# Substitutions in a nanobody against a Liberibacter nuclease family protein

The starting design was a 125-residue nanobody modelled against a PD-(D/E)XK nuclease family protein from Liberibacter, possibly just one domain of it. All structures and binding effects described here were computed, and none was measured.

Target: MFYKKHILVSGRIDQISISQKNIFIFEYKTHHHVPEEIECIPSSHIAQLSIYEKILKDSYPDKSLTCLLIYVSQPKIFIIPQDKLNKAFAEIETTIS

Starting nanobody: QVQLQESGGGLVQAGGSLRLSCAASGRTDDIYPMGWFRQAPGKEREFVATIALIGGSTYYTDSVKGRFTISRDNAKNTVYLQMNSLKPDDTAVYYCAAISLYMDGNTPTKADFYWGQGTQVTVSS

Computed backbone of the complex, before any changes:
Amino acid sequence: MFYKKHILVSGRIDQISISQKNIFIFEYKTHHHVPEEIECIPSSHIAQLSIYEKILKDSYPDKSLTCLLIYVSQPKIFIIPQDKLNKAFAEIETTIS
Amino acid sequence: QVQLQESGGGLVQAGGSLRLSCAASGRTDDIYPMGWFRQAPGKEREFVATIALIGGSTYYTDSVKGRFTISRDNAKNTVYLQMNSLKPDDTAVYYCAAISLYMDGNTPTKADFYWGQGTQVTVSS
């Protein structure tokens, strides 16, 4: 259960790995165009991860959290920088405030 | 750096079962998810299943849910794909894949894909 009432999180994280020091979120995208570079990633894909990251960070504030986005058709992997996750989440909060 | 060796492919009648294995060797301490892709003749490679190193969480493509089970033996650095209720549409070369994360302290700096050579699975009607 999530305490952020303005954001209904109904999706499930595709894959998560939790160790003593780290959380890794792996999000797999099927049937999508593979971005050439990180700036080409659809904003909705980063927004999805930003929500997951925020919820887990609130629950596990002492762990390092990394979000990876995997486009399976090539395949291609992106590690999503914290500043992009923070920006995407701030935009979500602005929309619902 | 990381080598992946598949085994267990073969010919099986529809409705049958096969178990694929993928053993990882080399620099294996940086591997996090492992999984399976497949490629049928004349088709693009498609994702099948993946399993996390820690916690063992799994993710499957829709067409194999309920029929395929991915598992891993961390002591052997080996991942398995149990394929039940096989259909002719499952005929493909099955490739083992692994994601390796490179860490600088606790910060990941790079991720790579590694691939096995593939094993043929043929499902006859």

Numbering runs sequentially along each chain, not by an antibody scheme. The nanobody lay across a largely hydrophobic set of target strands. CDR1 met the target's F24 and F26, while CDR3 covered its F24, T66, I70, P75, I77 and I79. CDR2 hydrogen-bonded to target Q15, I16 and Y28, and framework aromatics rested on target V72 and P75.

Substitutions always refer to the nanobody. Each step was compared with the parent, the best design up to that point.

## Step 1: T50F, I51T, A111L

For the T50F/I51T/A111L variant, predicted binding was far worse. No reliable pose emerged, so the new contacts are unknown. In CDR2, T50 had hydrogen-bonded to target Q15 and Y28, which phenylalanine's side chain cannot do. That is a plausible cause, although I51T and the CDR3 substitution A111L may have contributed.

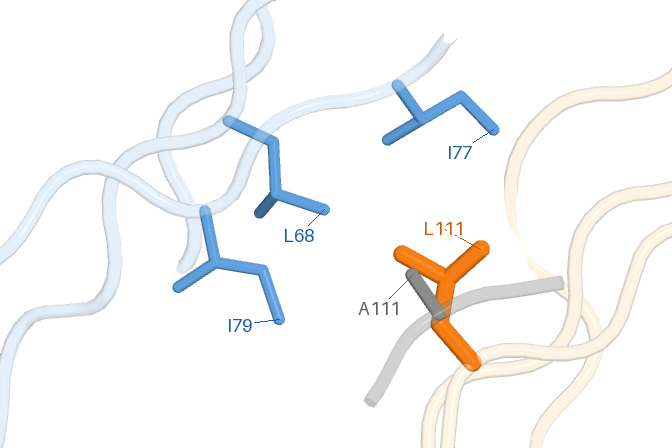
A111L beside target L68, I77 and I79, with the old side chain gray, the new one orange and target residues blue. In every panel, a dashed line is a polar contact in that particular model; some don't hold up in repeat predictions, and the text doesn't count them.

## Step 2: F113L

Applied to the parent, F113L disfavored binding in the model. This CDR3 phenylalanine had spanned target I70, P75 and I77, whereas leucine reached only P75. The smaller side chain probably left that hydrophobic patch less well covered in this background.

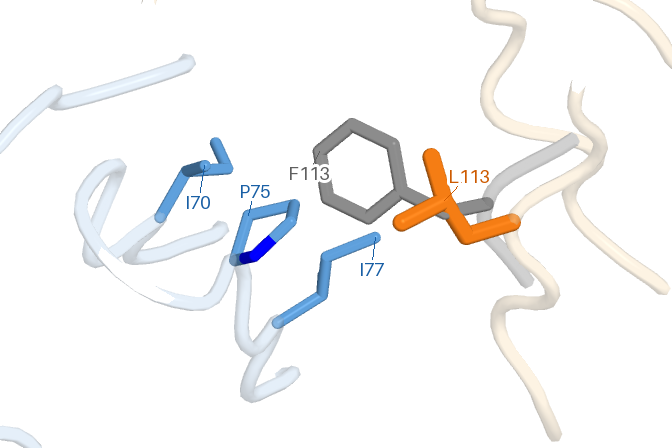
F113L with target I70, P75 and I77.

## Step 3: Y32Q, P108V, A111P

Together, Y32Q, P108V and A111P improved the predicted affinity, and the variant became the parent. In CDR1, Q32 traded the tyrosine's contact with target F24 for packing on F26 and a hydrogen bond to S17. In CDR3, V108 kept target T66 and added F24 and I79, while P111 added L68 to alanine's I77 and I79. Broader nonpolar coverage may have helped, but no single substitution can be credited.

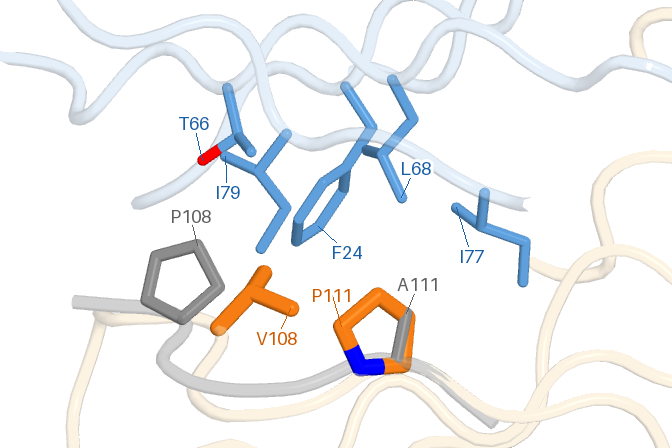
A111P and P108V with target F24, T66, L68, I77 and I79.

## Step 4: I51W, D112L, F113I

Introducing I51W, D112L and F113I brought a steep decline in computed binding. W51 only grazed target Q15, as isoleucine had, and L112 lost aspartate's faint contact with target I77. I113 held target P75 and I77 but not I70. Elsewhere, Q32 left target F26 and P111 left L68. The added hydrophobic groups at 51 and 112 thus bought no new packing.

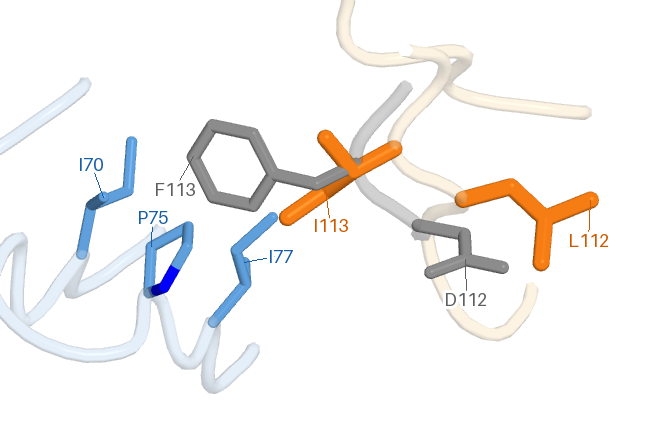
F113I and D112L with target I70, P75 and I77.

## Step 5: P33L

With P33L, the interface was predicted to bind better, and the substitution was carried forward. Both residues packed on target F26, but the longer, more flexible leucine may fit that ring better. Other contacts shifted too: nanobody F47 gained target Y28, and L101 gained F26. Q32 moved from target S17 and F26 to F24, and I99 lost target I70.

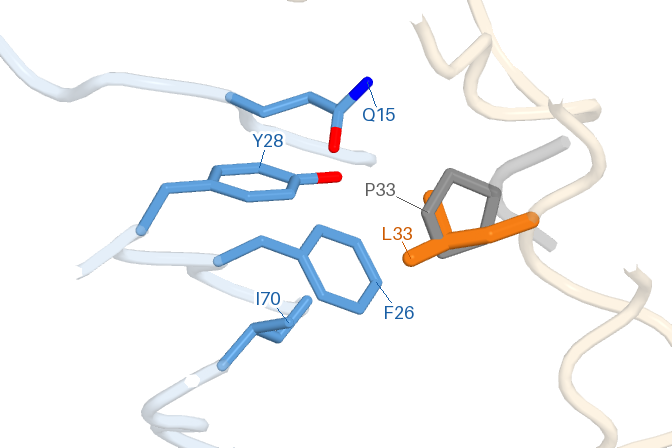
P33L with target Q15, F26, Y28 and I70.

## Step 6: T109V, P111L, F113N

The CDR3 combination T109V, P111L and F113N was roughly binding-neutral in the model, so the parent stayed. V109 had no lasting contact where threonine had brushed target I79, and L111 kept proline's partners, I77 and I79. N113 gave up packing on target P75 and only skimmed I77. Apparently this parent could do without a ring at 113.

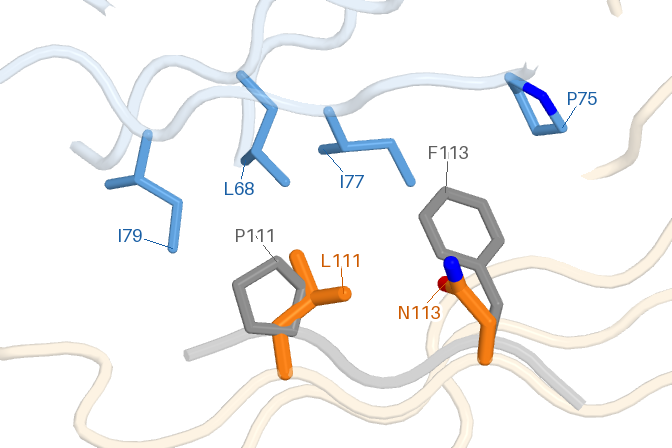
P111L and F113N with target L68, P75, I77 and I79.

## Step 7: I51L, A52S, S57K

Introduced into CDR2, I51L, A52S and S57K severely compromised the predicted affinity. L51 lost a marginal contact with target Q15, and S52 gained a hydrogen bond to target S17. K57 lost the backbone hydrogen bond that serine had made to Q15. Framework contacts also rearranged, with R45 losing its bond to the backbone of target Q74, which suggests the whole nanobody shifted.

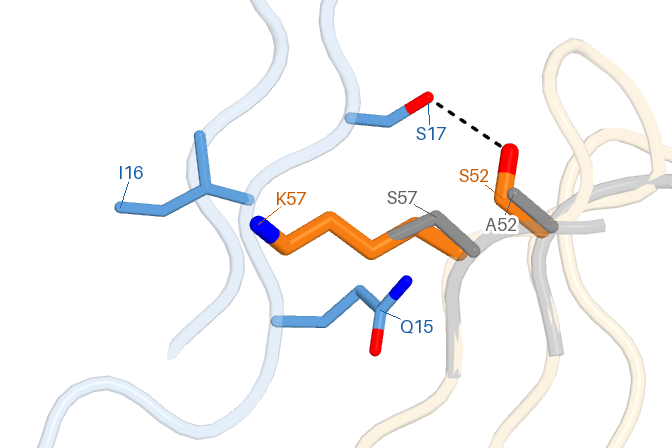
S57K and A52S with target Q15, I16 and S17, the old binder laid onto the new pose.

## Step 8: T50G

Making T50G alone produced a large drop in predicted binding and left no trustworthy pose. Glycine has no side chain to replace threonine's hydrogen bonds to target Q15 and Y28 or its packing on Y28. Read alongside step 1, this suggests that the site wants a small hydrogen-bonding side chain.

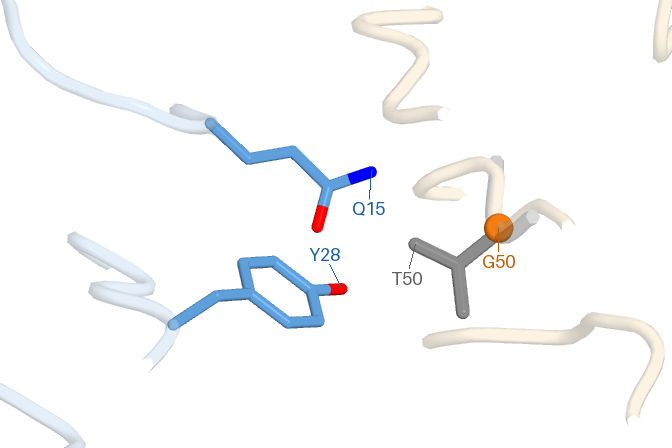
T50G with target Q15 and Y28, the variant laid onto the earlier design's pose.

## Step 9: L33P, S57A, Y59F

The L33P/S57A/Y59F variant was predicted to bind worse. P33 still met target F26, and A57 kept the backbone bond to target Q15 while packing against it. F59 retained target D14 and Y28 and added T30. However, nanobody F47 lost target Y28, and L101 lost L68. Undoing step 5 may explain the decline, though both CDR2 substitutions also removed hydroxyls.

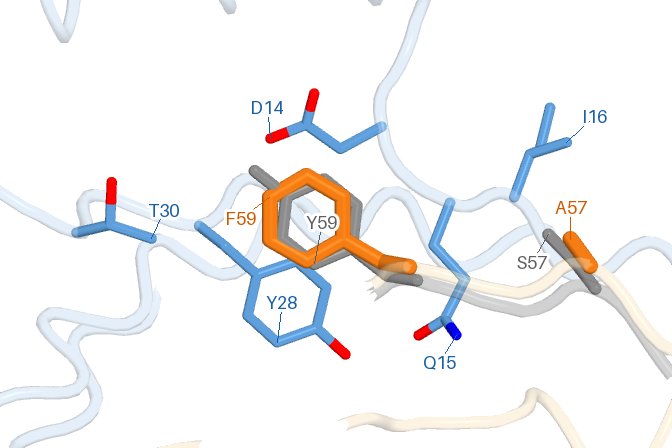
Y59F and S57A with target D14, Q15, I16, Y28 and T30.

## Step 10: L33T, A52L, S57N

On the same parent, L33T, A52L and S57N strongly disfavored modelled binding. T33 exchanged packing on target F26 for a hydrogen bond to Q15. L52 pressed on target Q15 and S17, which alanine had only grazed. N57 lost the backbone bond to Q15, and R45 again let go of target Q74. The new contacts apparently could not compensate.

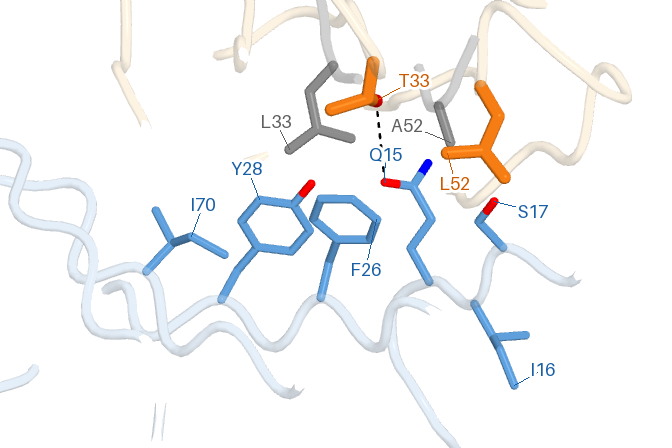
A52L and L33T with target Q15, I16, S17, F26, Y28 and I70.

## Step 11: S57H

By itself, S57H lowered the predicted affinity. Histidine kept the backbone bond to target Q15 and added packing against it, so the contacts do not explain the loss. Serine's small hydroxyl side chain may simply suit this polar edge better.

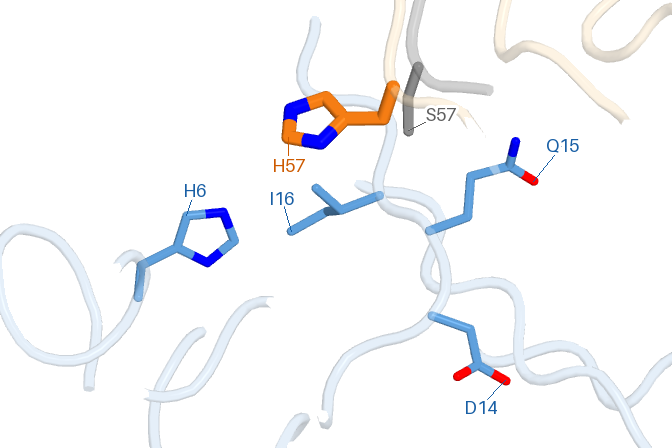
S57H with target H6, D14, Q15 and I16.

## Step 12: F113L

Trying F113L on the current parent gave essentially no shift in computed binding, and it was not kept. Leucine held target P75 and lost I77, while L101 left target F26 and V108 left F24. Unlike in step 2, the parent's F113 no longer reached target I70, so there may have been less to lose.

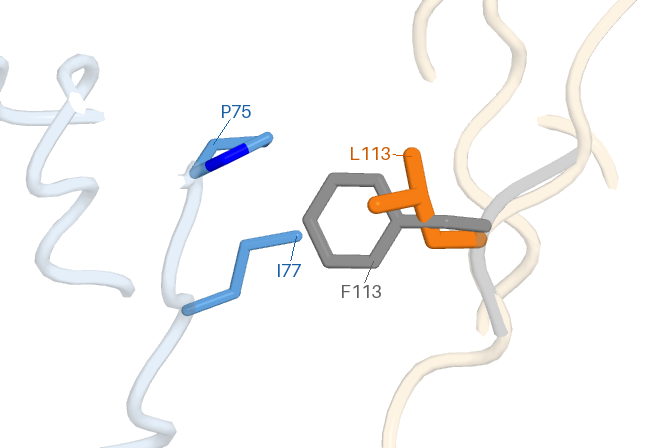
F113L with target P75 and I77.

## Step 13: P111D

For the P111D variant, predicted binding was about the same, and the parent stayed. Aspartate abandoned target I77 and I79, as might be expected of a charge beside hydrocarbon, and V108 lost target F24 and T66. Meanwhile, nanobody N106 formed a backbone-to-backbone hydrogen bond with target I79, and T107 packed on target K76 and F78. This CDR3 rearrangement may have offset the losses.

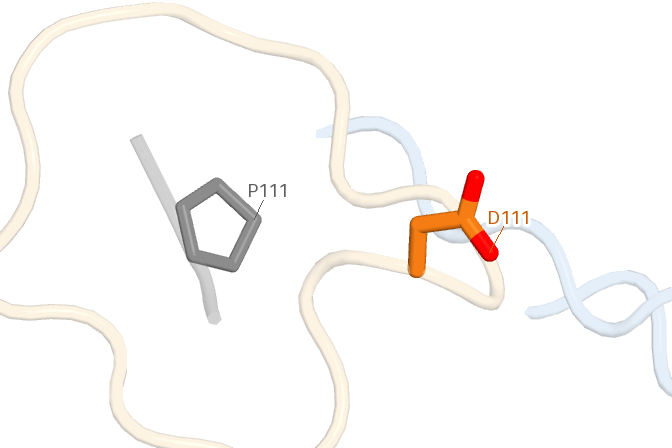
P111D, with the old binder laid onto the new pose and no target residue close enough to draw.

## Step 14: Y59W

Applied alone, Y59W heavily disfavored binding in the prediction. Tryptophan packed on target D14 and Y28 just as tyrosine had, but nanobody F47 lost Y28. The larger ring may have disturbed that aromatic cluster, although the contacts say little about why the penalty was so large.

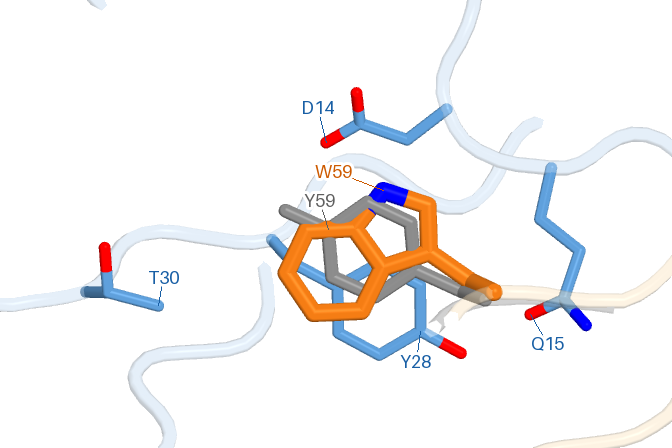
Y59W with target D14, Q15, Y28 and T30.

## Step 15: A52L, V108P, P111A

Combining A52L, V108P and P111A weakened the predicted affinity. L52 packed on target Q15, I16, S17 and F26, but nearby I54 lost target S19. P108 lacked valine's contact with target F24, while A111 kept target I77 and I79. L101 moved from target F26 and L68 to I79. Either crowding in CDR2 or the two CDR3 reversions could be responsible.

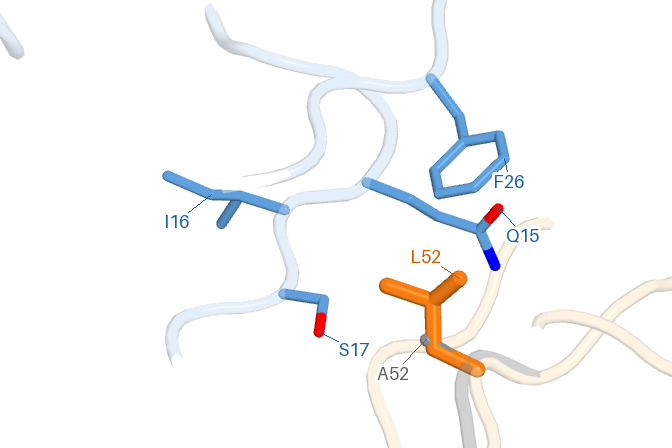
A52L with target Q15, I16, S17 and F26.

## Step 16: S100L, K110G, F113L

Introducing S100L, K110G and F113L into CDR3 improved computed binding, and the variant replaced the parent. Position 100 made no lasting target contact before or after, and G110 only brushed target I79, which lysine had not steadily touched. L113 kept target P75 but lost I77. L101 gained target I79 and lost F26, while V108 lost I79. Since F113L alone was neutral on this parent, the gain probably involved 100 or 110, perhaps through loop shape.

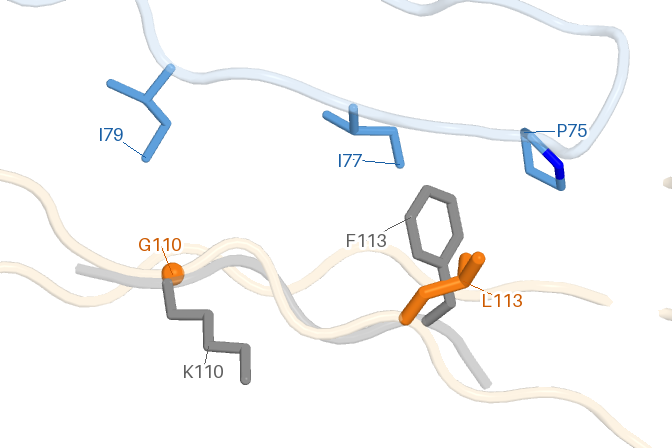
F113L and K110G with target P75, I77 and I79.

## What this target wants from a binder

The best design came from step 16 and carried Y32Q, P33L, S100L, P108V, K110G, A111P and F113L. It was predicted to bind far better than the start, with a confidently modelled interface.

Final nanobody: QVQLQESGGGLVQAGGSLRLSCAASGRTDDIQLMGWFRQAPGKEREFVATIALIGGSTYYTDSVKGRFTISRDNAKNTVYLQMNSLKPDDTAVYYCAAILLYMDGNTVTGPDLYWGQGTQVTVSS

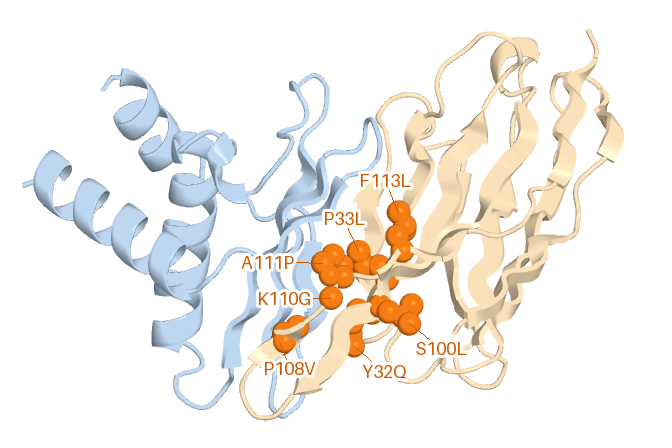
The final complex, with the target pale blue, the binder pale orange and side chains differing from the start as orange spheres.

At the target's polar edge, the predictions favor leaving CDR2 intact: T50 hydrogen-bonding to target Q15 and Y28, a small serine at 57 beside Q15, and Y59 against D14 and Y28. Removing the side chain at 50 or adding bulk at 57 or 59 was disfavored. Every variant altering 51 or 52 also fared worse, though neither position was changed alone.

Across the hydrophobic strands, the predictions favor medium-sized nonpolar side chains: L33 on target F26, L101 and M103 around F24, V108 on F24 and T66, and I99 and P111 around I77 and I79. The framework completes the interface, with F47 on target Y28 and V72, F37 and W115 on P75, and R45 bonded to the backbone of Q74. Positions 111 and 113 became tolerant in later parents, so the predictions favor exploring CDR3 and retesting substitutions as the background changes, rather than enlarging CDR2 side chains for extra contacts.